Scientist: The target is the host range and adsorption protein: MDARFFLKEPGEPTEGIDRLMKAHWITNPAFHRYHTYEGWLSTVRELIESNYRAEGFLVGTSGQAFAATIWMPVLDLHYGEVAYPIAHVVDPFWQGNVEVLRSVSKLRRECVYHLGVDRYLDVKHISDREQRQRLRSING

The starting nanobody, numbered sequentially along its chain, is: QVQLVESGGGLVQPRGSLRLSCAASGFISDYGAISWYRQAPGKEREMVSTINLKRDRTNYSDSVKGRFTISRDNAKNTVYLHMNSLKPEDTAVYYCNAGGNYDDPWGQGTQVTVSS

A model of the two together, with the target as the first chain:
């Protein structure tokens, strides 16, 4: 299990995520309501690649990511400048693994620190009509 | 291609000050971020401070916030860590690294020792 971290400019590609995004699509049928897989994947890549961002990955022996945490700085009317999650995904096979979850949390901290902010929005999808956002501090 | 060299460490008394330097090959404006890490004997390397050079933003770990300041001097291609109110717990080897690349070799670092 290798950890990789990148700061990327708008227009720079993200690589090695196709297998992870397919698994994420399959396990989240809410995406199918408004998208085809190819249309959804294109949207995912556009959201990632059109933004200045920090990308953190856990990669296996194949070089494909099995966890990704990708963050961009945003301005929020209530909280000021914070990190927003473009993607925070763990392959379902690994979601019960404590070491993987600890490693992803460490990568999230690195992403937020290197963006130069000290708070992030923790976003959960509660239902097909409801999201919960919570402000969290990296220093927590 | 990126070469960062740490300097400025030394022995200081508690509540003393030091300035560490991270000298870069080429222009520091070409880097995404430059970060300071430290490692005490028997401990994991930990992040101390970072400067995001594209966004001109800084960040600090809780253990140093309010005591340390990271800054840059583009003309000298150097990032500084100004350390004030030093404590014995700050004793470590300090490393600088170009943020966003974990696989770069770490340099030898610069030793900071705060005697009690």
């Amino acid at each position: 299990m290798d950890a990789r971290f990148f700061l990327k400019e708008p227009g720079e590609p993200t690589e090695g995520i196709d297998r992870l995004m397919k698994a994420h699509w399959i396990t989240n049928p809410a995406f199918h309501r408004y998208h085809t897989y190819e249309g959804w994947l294109s949207t995912v890549r556009e959201l990632i690649e059109s933004n200045y961002r920090a990308e953190g990955f856990l990669v296996g022996t194949s070089g494909q990511a099995f966890a990704a945490t990708i963050w961009m700085p945003v301005l929020d009317l209530h909280y000021g400048e914070v990190a927003y999650p473009i993607a925070h995904v763990v392959d379902p096979f690994w979601q019960g693994n404590v070491e993987v979850l600890r490693s992803v949390s460490k990568l999230r901290r690195e992403c937020v620190y290197h963006l130069g902010v000290d708070r992030y929005l923790d976003v959960k999808h509660i239902s097909d009509r409801e999201q919960r956002q919570r402000l969290r501090s990296i220093n927590g | 291609q990126v070469q960062l060299v740490e300097s400025g460490g030394g022995l200081v008394q508690p509540r003393g000050s030091l300035r560490l330097s991270c000298a870069a090959s080429g222009f520091i404006s070409d880097y995404g971020a430059i970060s300071w890490y430290r490692q005490a004997p028997g401990k994991e390397r930990e992040m101390v401070s970072t400067i995001n050079l594209k966004r001109d933003r800084t960040n600090y770990s809780d253990s140093v916030k309010g005591r340390f300041t990271i800054s840059r001097d583009n003309a000298k291609n150097t990032v500084y860590l100004h350390m004030n109110s030093l404590k014995p717990e700050d004793t470590a080897v300090y490393y600088c690294n170009a943020g966003g690349n974990y696989d770069d070799p770490w340099g030898q670092g610069t030793q900071v020792t705060v005697s009690s």

Colleague: Every structure and binding outcome here is predicted from a modeled interface, not measured.

Scientist: Binder Ser35, in CDR1, hydrogen-bonds to target His114. Is the S35V candidate a weaker or stronger partner?

Colleague: Much weaker, the prediction says, with no reliable pose. Valine lacks the hydroxyl, and its branch may crowd the histidine.

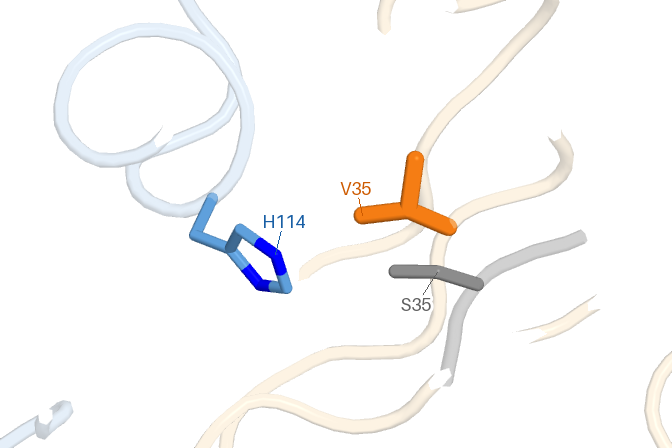
S35V beside target His114, with the old side chain gray, the new one orange and target residues blue. In every panel, a dashed line is a polar contact in that particular model; the description keeps to bonds found in a majority of the models.

Scientist: In CDR2, binder Asn52 hydrogen-bonds to target Tyr52 and the His114 backbone. Is N52D with S35R an improvement or a regression?

Colleague: A large predicted regression, without a convincing pose. Arginine's bulk or aspartate's inability to donate hydrogen bonds could be responsible.

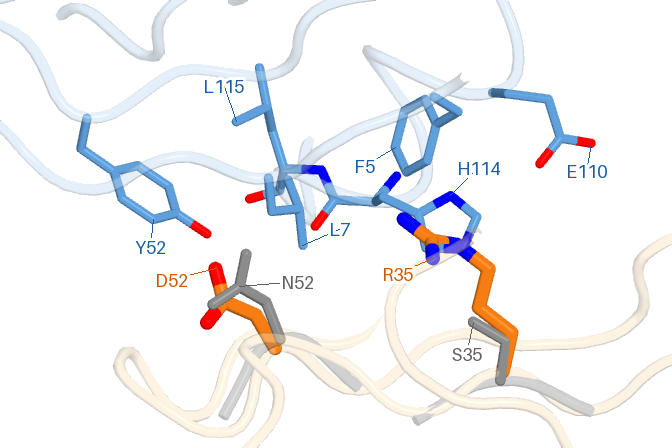
N52D and S35R laid onto the earlier pose, near target Tyr52, Glu110 and His114.

Scientist: Binder Asn101, in CDR3, grazes target Phe5. Is the effect of N101D on affinity positive, negative or null?

Colleague: About null, as computed, so it isn't kept. The pose changes, with Asp101 hydrogen-bonding to target His88 and forming a salt bridge with Arg108, for no net gain.

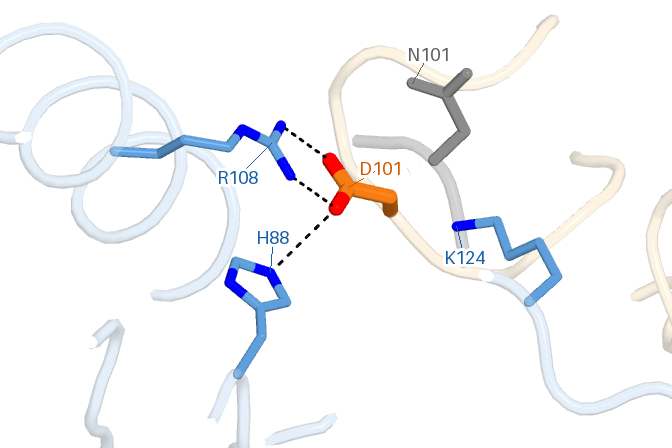
N101D near target His88 and Arg108, with the old binder laid onto the new pose.

Scientist: Binder Asn59, in CDR2, rests against target Tyr113 and hydrogen-bonds to the Val117 backbone. Rate N59S together with N52V.

Colleague: Very harmful, by prediction, and no dependable pose emerges. Losing both amides may undo their bonds to the target's backbone.

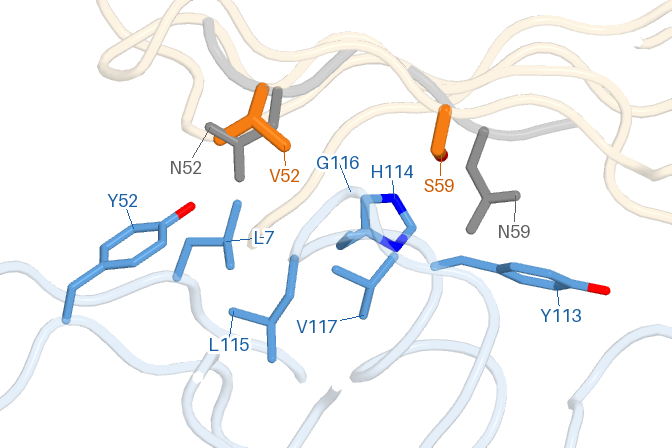
N59S and N52V near target Tyr52, Tyr113, His114 and Val117.

Scientist: Does replacing that same Asn59 alone, with N59K, strengthen, weaken or preserve binding?

Colleague: Weakens it greatly, by this estimate, leaving the pose uncertain. A long, charged side chain may fit poorly there.

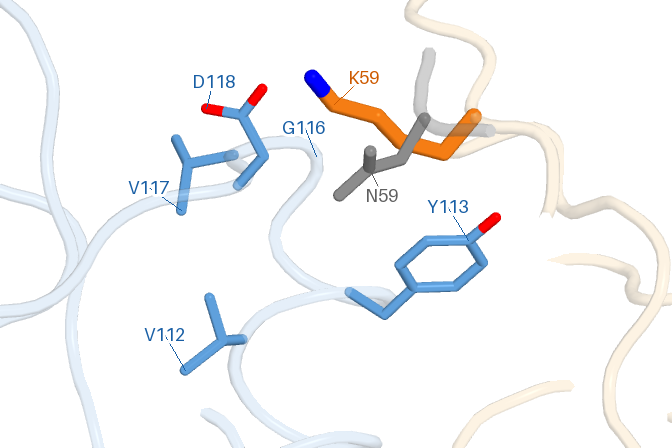
N59K near target Tyr113, Val117 and Asp118.

Scientist: And which direction does binding move with N59V?

Colleague: Upward, in the model, so this becomes the template for further mutations. Val59 lies against target Tyr113, Gly116, Val117 and Asp118, while binder Asn52 gains contact with target Leu115. Compact, nonpolar packing apparently outweighs the lost hydrogen bond.

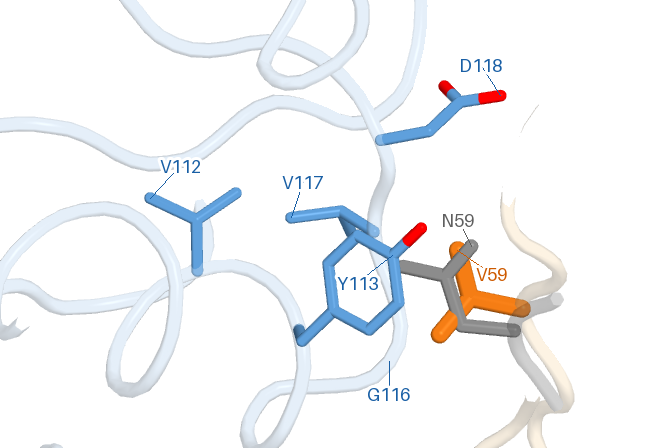
N59V near target Tyr113, Gly116, Val117 and Asp118.

Scientist: Binder Arg55, in CDR2, touches target Tyr52 and Pro73, forms a salt bridge with Glu81 and hydrogen-bonds to the Leu115 backbone. Does R55I with N52I make a weaker or stronger partner?

Colleague: Far weaker, as modeled, with no trustworthy pose. Isoleucine's side chain cannot supply either residue's polar bonds, which probably explains it.

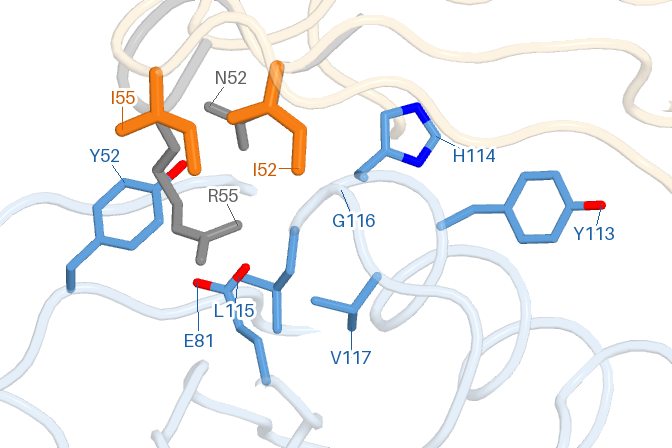
R55I and N52I laid onto the earlier pose, near target Tyr52, Glu81 and Leu115.

Scientist: In this template, binder Tyr102 of CDR3 only brushes target Phe5, and binder Ser35 still bonds to target His114. Is S35I with Y102M an improvement or a regression?

Colleague: A predicted regression. Ile35 touches target His114, while Met102 meets target Leu107 and Glu110 and bonds backbone to backbone with Ala3. However, binder Arg55 and Asp62 lose hydrogen bonds to target Leu115 and Asn139, respectively. Those losses may outweigh the gains, though neither mutation is isolated.

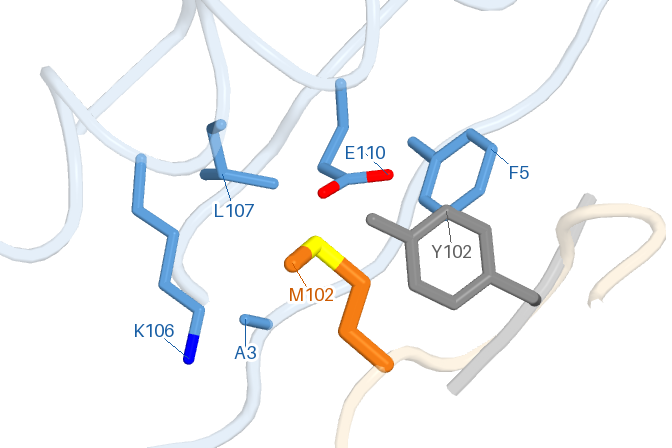
Y102M near target Ala3, Leu107 and Glu110, with the old binder laid onto the new pose.

Scientist: In CDR2, binder Thr50 contacts target Tyr113 and His114, and binder Lys54 skims target Glu9 and Tyr52. Is the effect of T50A with K54R positive, negative or null?

Colleague: Positive, as predicted, and both enter the template. Arg54 leans on target Tyr52 and forms a salt bridge with Glu9. Ala50 still touches target Tyr113, which now contacts binder Ser35 and hydrogen-bonds to the binder's Trp36 backbone. Arginine's reach, the room alanine frees, or both may help.

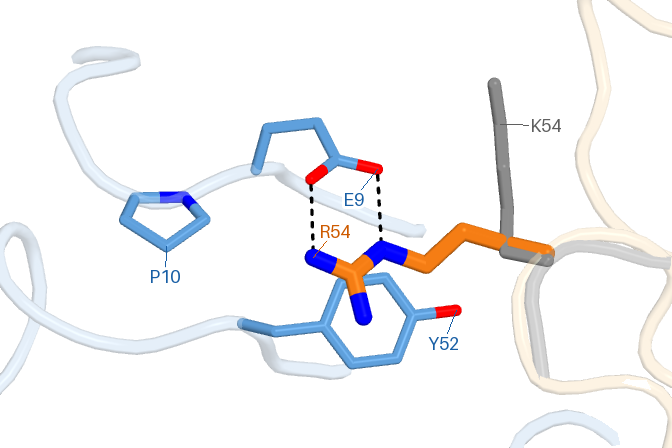
K54R near target Glu9, Pro10 and Tyr52.

Scientist: Rate A50T with N101S, changing the alanine against target Tyr113 and the asparagine grazing target Phe5.

Colleague: Harmful, the model suggests. Ser101 hardly reaches target Phe5 and Phe6. Thr50 regains target His114, but the binder's Ser35 packing and Trp36 bond disappear. That reversal hints that position 50 should stay small, although Ser101 could contribute.

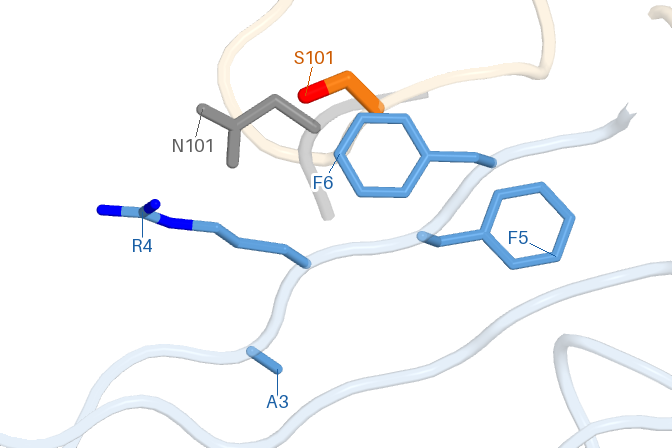
N101S near target Phe5 and Phe6.

Scientist: Binder Ala33, in CDR1, touches target His114. Binder Ser35 bonds to that histidine and contacts target Tyr113. Does A33S with S35G strengthen, weaken or preserve binding?

Colleague: Strengthens it, by this estimate, and the template takes both. Ser33 hydrogen-bonds to the side chain and backbone of target His114. Gly35 makes little contact, but the binder's framework Tyr37 gains a bond to that histidine. Together they seem to give it more room and better partners.

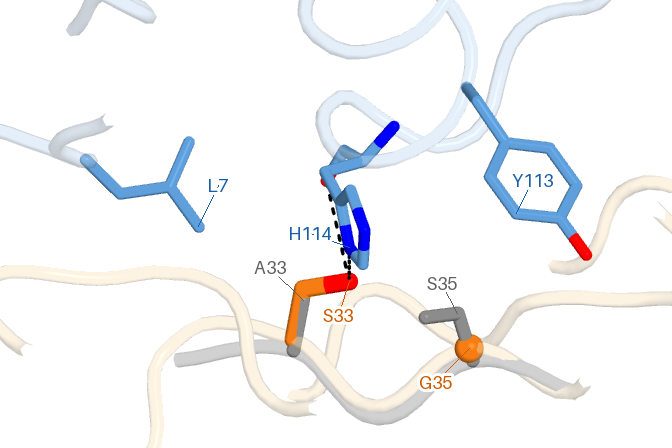
A33S and S35G near target Leu7, Tyr113 and His114.

Scientist: Which direction does binding move with R55H, replacing the arginine paired with target Glu81?

Colleague: Sharply downward, in the prediction. His55 keeps contact with target Tyr52 but loses Pro73, the Glu81 salt bridge and the Leu115 backbone bond. Shorter and mostly neutral, histidine probably cannot span those partners.

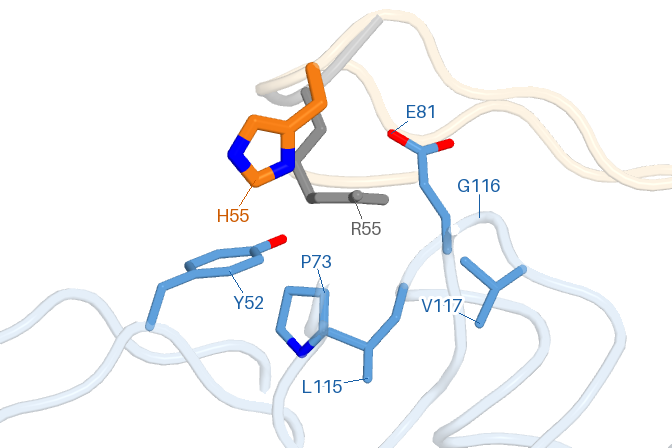
R55H near target Tyr52, Pro73, Glu81 and Leu115.

Scientist: Binder Asn52 links target Tyr52 and His114, and binder Arg54 pairs with target Glu9. Is the candidate with N52S and R54N weaker or stronger?

Colleague: Much weaker, as computed. Ser52 holds only target Tyr52, and Asn54 hydrogen-bonds to target Glu9. Binder Arg55 switches to that glutamate, abandoning target Pro73, Glu81 and Leu115. The mutations may therefore hurt partly by redirecting a neighbor.

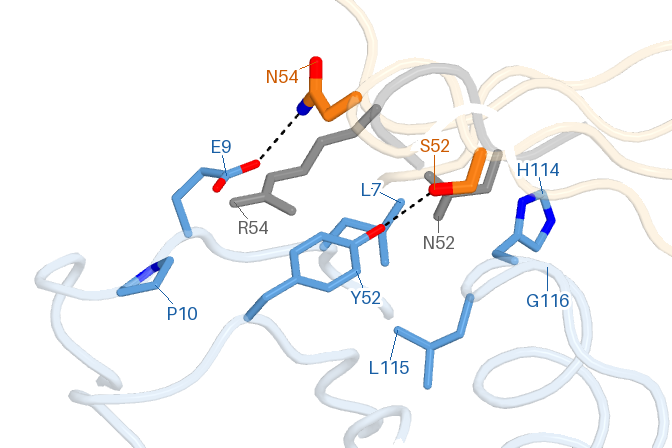
N52S and R54N near target Glu9, Tyr52 and His114.

Scientist: Binder Ile34, in CDR1, scarcely meets target His114, and binder Tyr102 brushes target Phe5. Is I34H with Y102I an improvement or a regression?

Colleague: A modeled regression. His34 remains marginal, while Ile102 contacts target Ala3 and Leu107, and CDR3 gains hydrogen bonds to target Asp2 and Ala3. These contacts don't explain the decline.

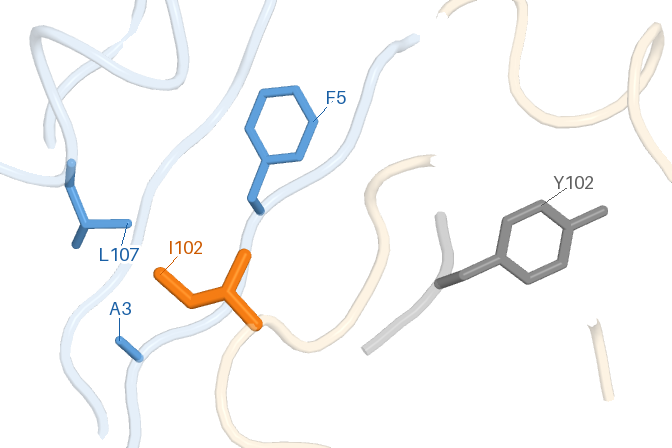
Y102I near target Ala3, Phe5 and Leu107, with the old binder laid onto the new pose.

Scientist: N52K with R54M again replaces partners of target Tyr52, His114 and Glu9. Is the effect positive, negative or null?

Colleague: Strongly negative, by prediction, with no settled pose. Lysine may be too long for the asparagine's site, and methionine cannot form a salt bridge.

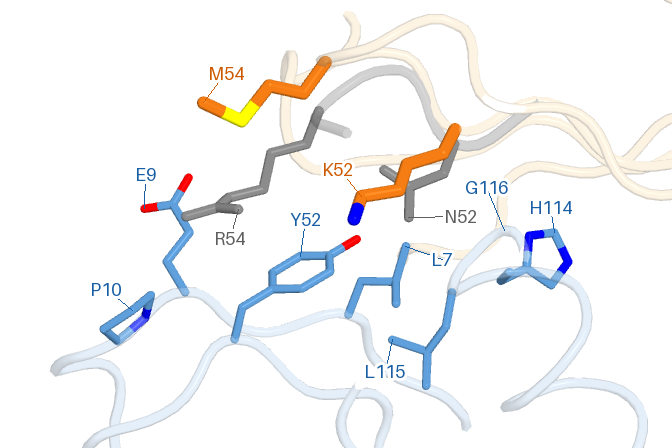
N52K and R54M near target Glu9, Tyr52 and His114.

Scientist: Binder Ser33 bonds to target His114, and binder Asn101 now rests on target Phe6. Rate S33N with N101S.

Colleague: Very harmful, the model indicates, and the binder's placement is unreliable. Asparagine may crowd the histidine, but N101S appears only in pairs, so its share is unknown.

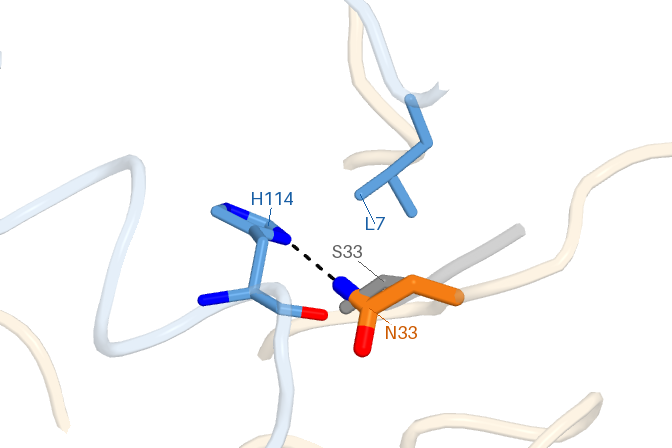
S33N near target Leu7 and His114.

Scientist: Which design comes out best overall?

Colleague: The template carrying A33S, S35G, T50A, K54R and N59V. It has a confidently modeled interface and is predicted to bind far better than the start.

Its sequence is: QVQLVESGGGLVQPRGSLRLSCAASGFISDYGSIGWYRQAPGKEREMVSAINLRRDRTVYSDSVKGRFTISRDNAKNTVYLHMNSLKPEDTAVYYCNAGGNYDDPWGQGTQVTVSS

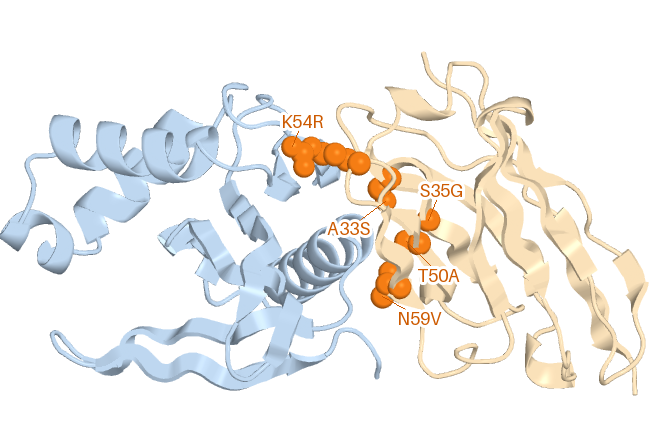
The final complex, with the target pale blue, the binder pale orange and the mutated side chains as orange spheres.

Scientist: What does this target want from a binder?

Colleague: The predictions favor a close fit around its helical Tyr113 and His114 and the loop that follows. On the binder, that means small residues: a hydrogen-bonding serine at 33, glycine at 35 and alanine at 50, supported by framework Tyr37 and Met47. A compact, nonpolar valine suits 59, the only gain traced to a single mutation.

They also favor keeping binder Asn52 for its hydrogen bonds, with arginine at 54 facing target Glu9 and at 55 and 57 facing target Glu81. Binder Asp62 and Lys65 add polar links to target Asn139 and Asp118, respectively.

They argue against added bulk at binder positions 33, 35 and 50, lysine at 59, and replacing Arg55 or Asn52, though the evidence at 33, 50 and 52 comes only from paired mutations. Extra CDR3 contacts are no assurance of better predicted binding.